# Designing a minibinder for glycine cleavage system protein H

The target is glycine cleavage system protein H from Victivallis vadensis.

Target sequence: MKLYCKEHLWLERRGNDWLLGLTDYAIAMLGEIIWLEFSNSLDCEQGTAIVTLESSKIAWEIVSPVTAEVIEWNPRLQDDPGLLNRSPEQQGWFCRLRNVQPDPSVWMPCEAYLNYTEGL

Starting binder sequence: SPPAFTEEEAERVVESGDAERIERFGEAVVEAAKRGRGLEDVLAALIKYLYLYRHRSPEIKAAAKRLFEPLREAKRELLAQDPEAQELQRRL

Modelled complex:
């Protein structure tokens, strides 16, 4: 199961855990990712900074869309920011989370997200 | 001859692995950008190549640690006044 929010993040269920990442739409807008930094925290609180991204065009501080335990930060992405450009919704995940309870008023399925981005 | 402030020269300088050369080039680009010469593309290229190559040698890694913040700050300051960059930020 994969869910999306208006801030251009996705959550994908993996057993009892969830992967969190950035959508294709957001990456297309940002362009080439040249630098990134994870908070590397063991947990995240909704609204606190978790990732700073830099592209040739802008810098963007991503805040957590959920409160959860962080099991793992993606080491491949930290070593290779371009992985976000090549595979944003597959291999380019930011972190693996536990104890996620996605709020259905915030999180939407793919078709709803595609309709949302078409209006932007 | 004096180095050109280009993306291609930024790559050559970082790839050289010469920490003093890298630091001099990076400081010169930051200073030129502060004086209103733009150079957003060169700043971005330096950040990119320092990040990608930082593990090739301890010298590049040390130079990158000293230069990331000044380079990112200079780029941020230039882009804060750029209407196209501001519009992109709003769209996200």
């Amino acid at each position: 199961m994969k869910l999306y929010c208006k801030e251009h993040l996705w959550l994908e269920r993996r057993g009892n855990d969830w992967l969190l990442g950035l959508t294709d739409y957001a990456i297309a807008m940002l362009g080439e990712i040249i630098w990134l930094e994870f908070s590397n925290s063991l947990d995240c609180e909704q609204g606190t900074a978790i990732v700073t991204l830099e592209s040739s065009k802008i810098a963007w501080e991503i805040v957590s869309p959920v409160t959860a335990e962080v099991i793992e930060w993606n080491p491949r992405l930290q070593d290779d920011p371009g992985l976000l450009n090549r595979s944003p919704e597959q291999q380019g995940w930011f972190c693996r989370l536990r104890n996620v309870q996605p709020d259905p008023s915030v999180w939407m399925p793919c078709e709803a997200y595609l309709n949302y981005t078409e209006g932007l | 001859s004096p180095p050109a402030f280009t993306e291609e020269e930024a790559e050559r300088v970082v790839e050289s692995g010469d920490a003093e050369r890298i630091e001099r080039f990076g400081e010169a680009v930051v200073e030129a950008a502060k004086r209103g010469r733009g150079l957003e593309d060169v700043l971005a290229a330096l950040i990119k190549y320092l990040y990608l190559y930082r593990h090739r040698s301890p010298e590049i890694k040390a130079a990158a640690k000293r230069l990331f913040e000044p380079l990112r700050e200079a780029k941020r300051e230039l882009l804060a006044q750029d209407p196209e960059a501001q519009e992109l930020q709003r769209r996200l």

All structures and binding effects described here are inferred by computation, not measured.

## Helix 4 and the binder's C-terminus

The first variant, R to H at position 72, is predicted to bind far more weakly than its parent, the best design so far. From helix 4, R72 lies against target W35 and E54 and forms a salt bridge with the latter. Histidine is shorter and mostly uncharged, so it probably cannot do both jobs, and the variant has no reliable placement on the target.

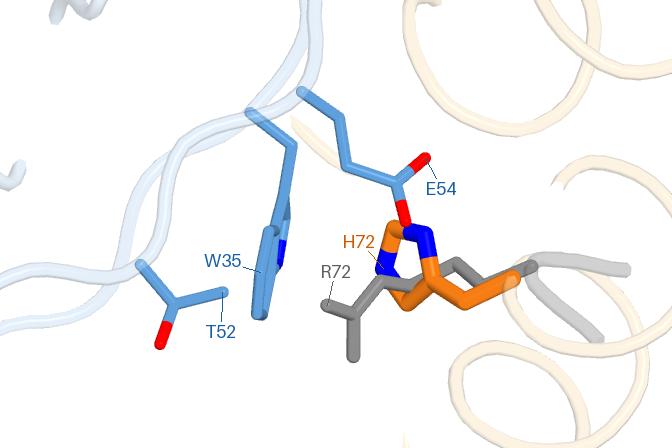
R to H at position 72, with the old side chain gray, the new one orange, and target W35, T52 and E54 blue. Each close-up shows one of several predicted models, with close polar atoms joined by dashes; the text goes by what most predictions agree on, which may be fewer bonds.

The binder is next altered by L to F at position 92, and its modelled grip stays about the same. The terminal leucine rests on target M29, L30 and W60. Phenylalanine also reaches target A26 and I58, while binder Q89 gains a hydrogen bond to the backbone of target A59. More contact need not mean better binding, and leucine stays.

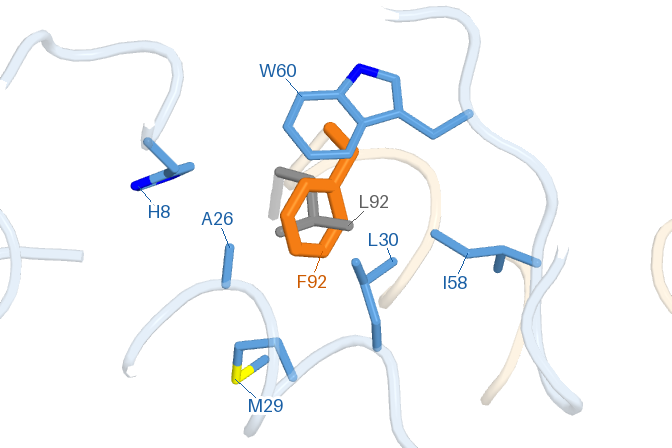
L to F at position 92, beside target A26, M29, L30, I58 and W60.

Combining Y to F at position 51, R to E at 72, L to M at 88 and L to Y at 92 greatly loosens the predicted grip. No dependable complex emerges, so blame cannot be assigned. One plausible problem is that glutamate at 72 would repel target E54.

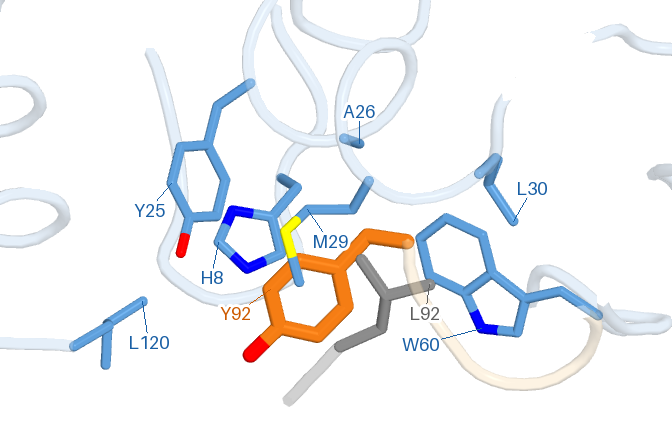
L to Y at position 92, overlaid on the parent's placement near target M29, L30 and W60.

## Helices 5 and 3 along the target surface

With L to M at position 88 alone, computed affinity is roughly maintained. In helix 5, L88 touches target M29, K57 and I58. Methionine keeps only K57, and binder K75 stops leaning on target S56. The site seems to tolerate a flexible hydrophobic substitute, but the parent is retained.

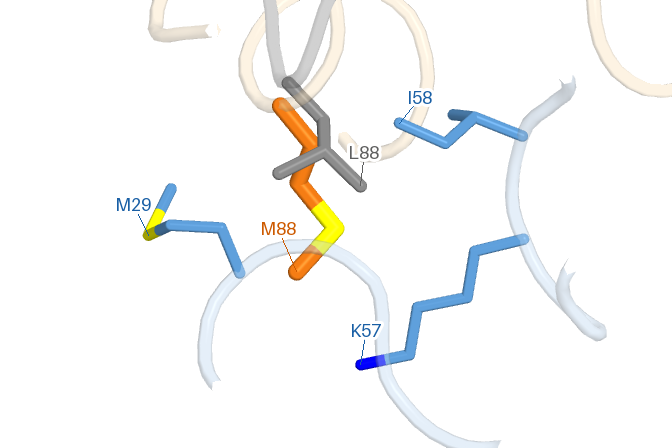
L to M at position 88, with target M29, K57 and I58.

A binder with A to E at position 85 is a far weaker predicted hit than the parent. This helix 5 alanine only grazes target K57 and I58. Glutamate might seem a partner for that lysine, yet the variant finds no convincing fit, perhaps for lack of room.

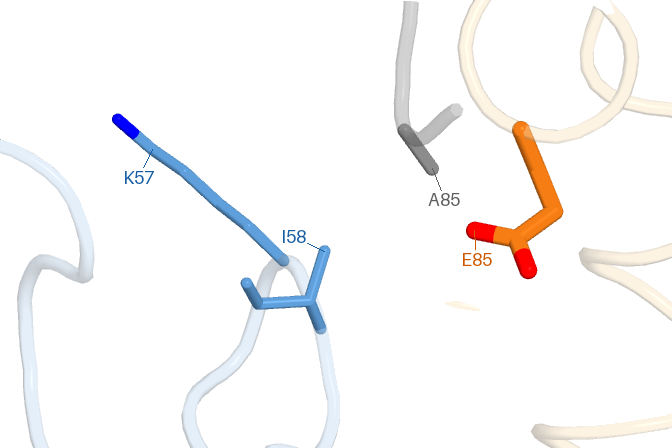
A to E at position 85, overlaid on the parent's placement beside target K57 and I58.

Changing R to H at position 54 sharply loosens the modelled grip. R54, in helix 3, hydrogen-bonds to the backbone of target Q78. Histidine may be too short to reach it, although the variant's structure is too uncertain to confirm this.

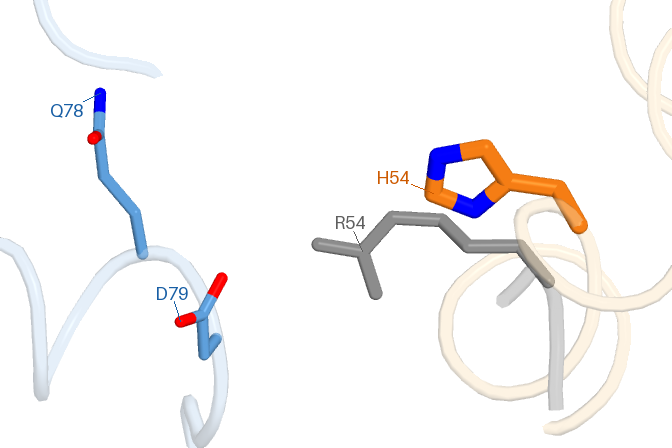
R to H at position 54, near target Q78 and D79.

Grafting A to F at position 85 onto the parent greatly weakens its expected hold. Alanine's light contact with target K57 and I58 gives way to an unresolved binding arrangement. Both a charged and an aromatic replacement fare badly here, which points to size as the problem.

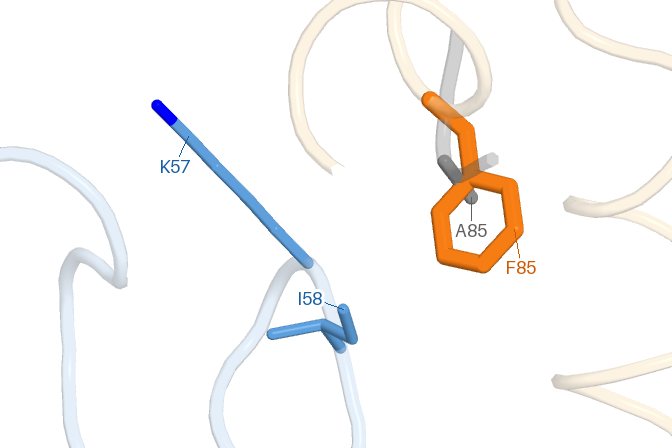
A to F at position 85, facing target K57 and I58.

## Around target W35, Y25 and K57

For the variant with F to Y at position 68, predicted affinity increases greatly, and it becomes the parent. Either ring, projecting from helix 4, sits against target W35. Binder Q89 gains a hydrogen bond to the backbone of target A59, but that bond also appeared with F92, without benefit. The hydroxyl may suit a partly exposed site, though the contacts do not explain so large a gain.

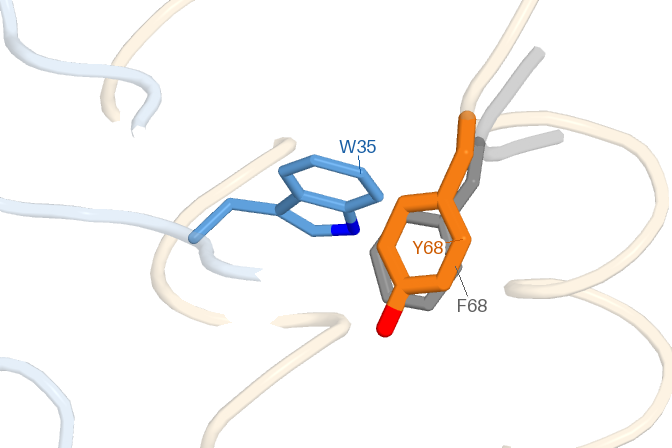
F to Y at position 68, against target W35.

With R to T at position 91, the binder is a much weaker computed hit. In the new parent, R91 of helix 5 hydrogen-bonds to target Y25. Threonine merely brushes target M29, and binder Q89 loses its backbone bond. Arginine's reach probably matters here.

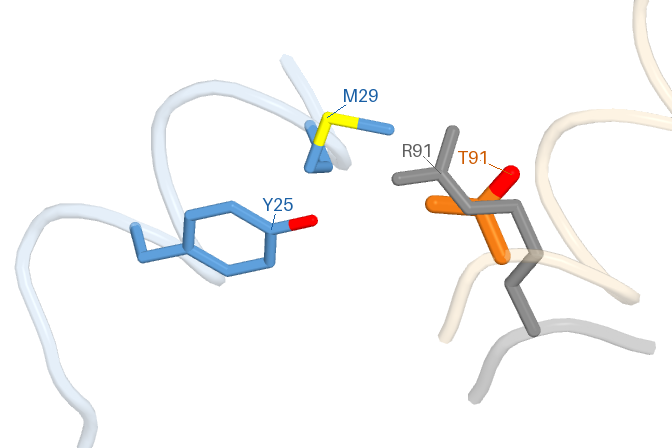
R to T at position 91, with target Y25 and M29.

The parent is altered by A to D at position 85, and its predicted grip becomes far looser. No trustworthy arrangement forms. Even a short acidic side chain fails beside target K57 and I58, consistent with a cramped site, and aspartate also favors helices less than alanine does.

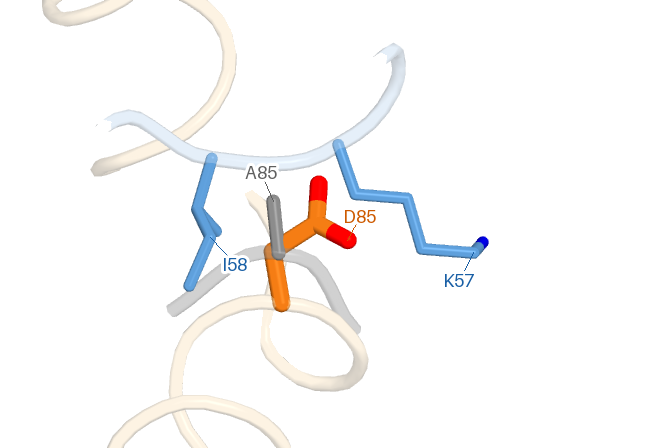
A to D at position 85, next to target K57 and I58.

Introducing K to M at position 48, Y to F at 68, R to K at 72 and R to E at 91 greatly weakens the modelled hold. The complex is poorly defined. Methionine cannot keep the salt bridge from binder K48 to target E32, the beneficial tyrosine is undone, and both arginines are replaced, but these effects cannot be separated.

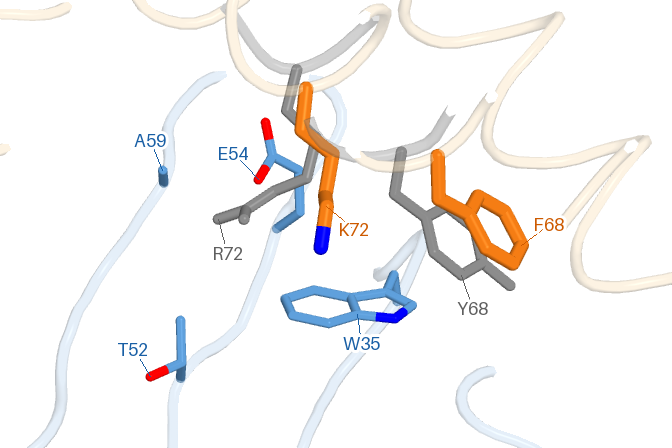
R to K at position 72 and Y to F at 68, near target W35 and E54.

## Helix 3 and its surroundings

Expected affinity falls steeply with A to K at position 44. In this parent, the helix 3 alanine just skims target I34 and S56, whereas lysine presses against both. Binder K48 and R72 add packing, and binder E84 gains a salt bridge to target K57, while Q89 loses its bond to target A59. The contacts do not readily explain the loss, though bulk may shift the binder unfavorably.

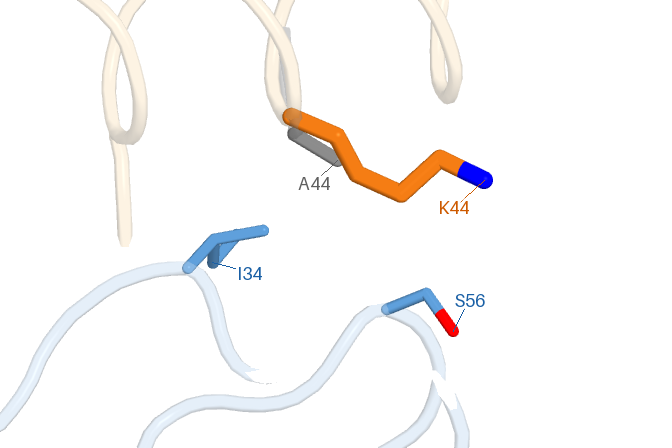
A to K at position 44, beside target I34 and S56.

The variant with R to Y at position 54 is a weaker predicted hit than the parent. Tyrosine makes no lasting target contact, and the bond to the backbone of target Q78 disappears, although binder Y51 gains packing against target L36. Together with the histidine result, this suggests a need for a long, flexible hydrogen-bond donor.

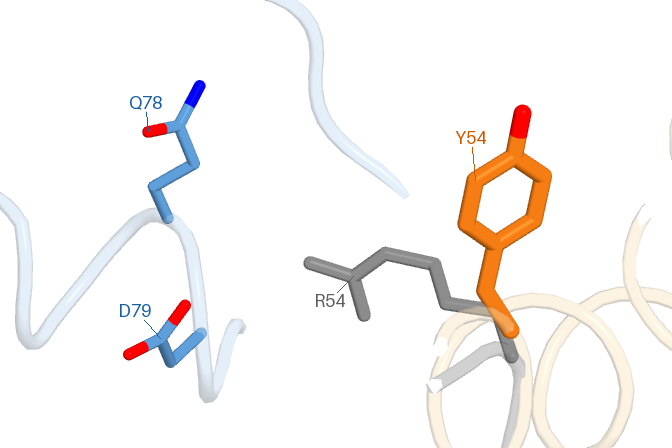
R to Y at position 54, near target Q78 and D79.

The binder is altered by L to Q at position 52, Y to G at 53, L to E at 79 and Q to R at 89. Its computed grip tightens, and all four replacements pass into the new parent. Positions 52 and 53 have no persistent target contact before or after. In helix 4, position 79 trades packing against target K57 for a normally unfavorable spot near the negative charge of target E54. R89 gives up glutamine's backbone bond and only grazes target I58 and A59.

Elsewhere, binder R72 and K75 gain packing against target E54, while binder Y51 loses its bond to the backbone of target L36. Closer seating around E54 may help, but the contacts give no clear explanation, and no single replacement can take the credit.

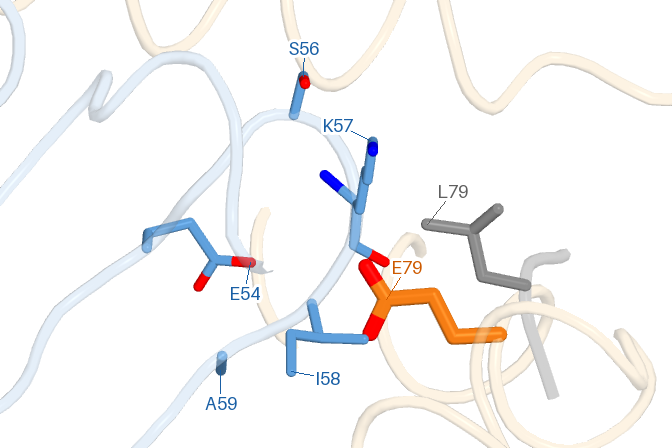
L to E at position 79, with target E54, S56 and K57.

## Across the target's strands and the M29 patch

Grafting A to M at position 44, Y to F at 51, R to Y at 72 and L to F at 92 onto this parent greatly loosens its predicted grip. The binder cannot be placed with confidence. It lacks both the charge that pairs with target E54 and the hydroxyl of Y51, a residue that hydrogen-bonds to target Q78. F92 alone was tolerated earlier, so suspicion falls on the other replacements.

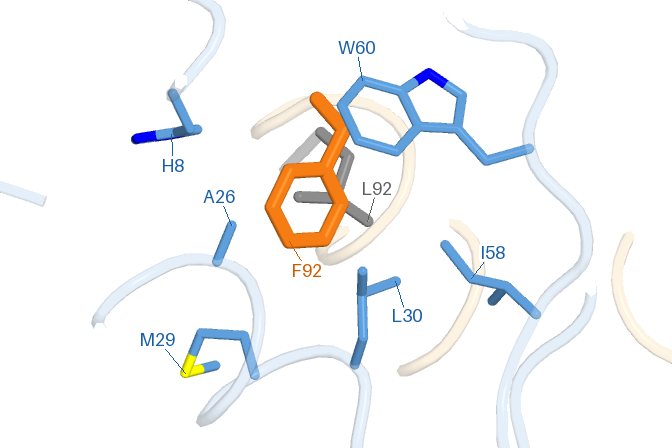
L to F at position 92, among target M29, L30, I58 and W60.

With R to N at position 54, Y to G at 68, R to Y at 72 and A to I at 85, modelled affinity drops sharply. No well-defined complex results. Glycine removes a ring from beside target W35, and the other positions have each been sensitive on their own, so several losses may combine.

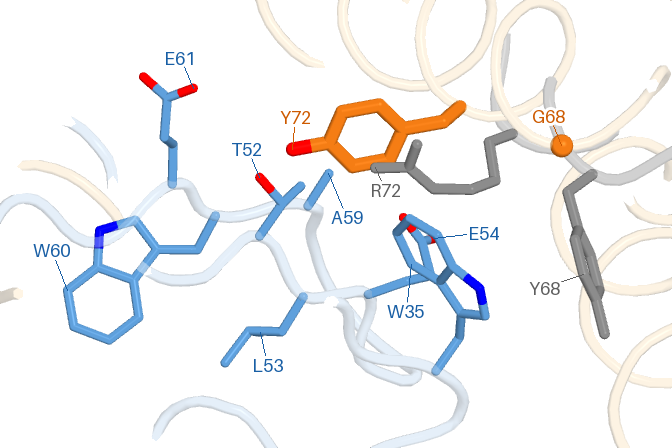
R to Y at position 72 and Y to G at 68, around target W35 and E54.

A binder with K to E at position 48, Y to F at 51, L to A at 88 and L to M at 92 is a far weaker expected hit. Its placement is uncertain. Glutamate could repel target E32, and alanine would cover less of target M29, K57 and I58, but neither effect is isolated.

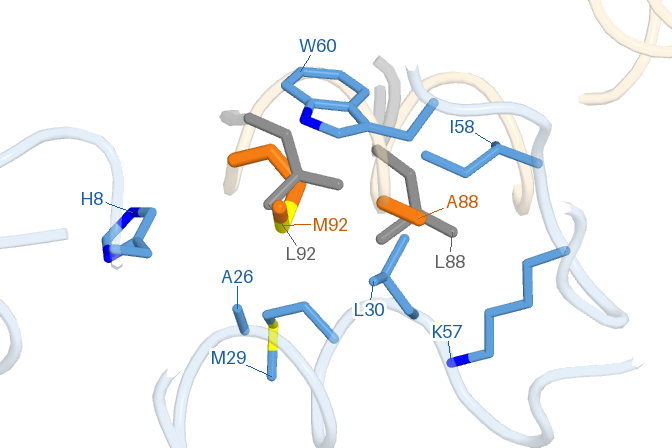
L to M at position 92 and L to A at 88, with target M29, L30, K57, I58 and W60.

The parent is altered by K to N at position 48, Y to S at 68, E to L at 84 and L to V at 92. Its predicted grip is greatly loosened, and no credible binding arrangement appears. Binder E84 hardly meets target K57, so likelier causes are the lost charge opposite target E32 and the smaller side chains facing target W35 and W60.

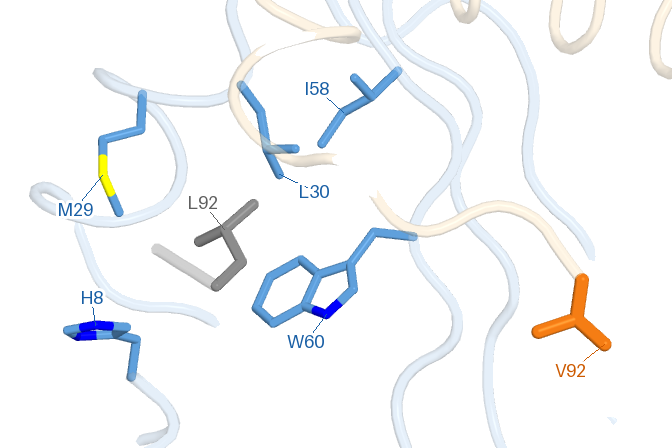
L to V at position 92, overlaid on the parent's placement near target M29, L30 and W60.

## The whole interface

The best design carries F to Y at position 68, L to Q at 52, Y to G at 53, L to E at 79 and Q to R at 89. It is predicted to bind far better than the starting binder, with a confidently modelled interface.

Final binder sequence: SPPAFTEEEAERVVESGDAERIERFGEAVVEAAKRGRGLEDVLAALIKYLYQGRHRSPEIKAAAKRLYEPLREAKRELEAQDPEAQELRRRL

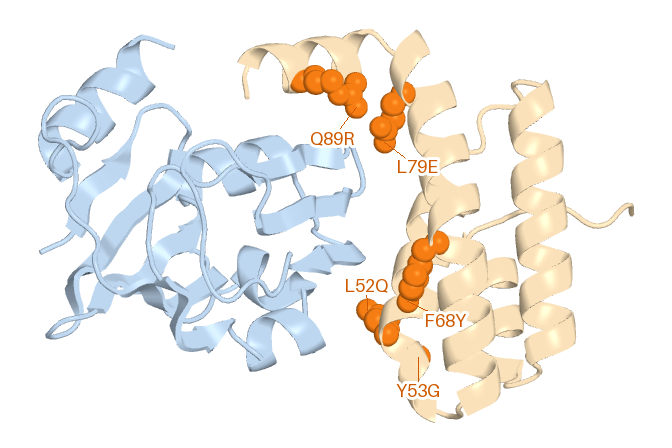
The final complex, with the target pale blue, the binder pale orange, and side chains that differ from the start as orange spheres.

The predictions favor a binder that surrounds target W35 with I47, Y51, Y68 and R72, and tyrosine at 68 is the one gain traced to a single replacement. They favor positive side chains opposite the target's acids: K48 for E32, and R72 and K75 for E54. Long arginines at 54 and 91 reach the backbone of target Q78 and target Y25, respectively. Hydrophobic residues at 88 and 92 cover the patch around target M29, where leucines suffice and M88 or F92 does about as well.

The predictions argue against enlarging the alanines at 44 and 85, exchanging the arginines at 54, 72 and 91 for the alternatives tried, or replacing several of the main contact residues at once.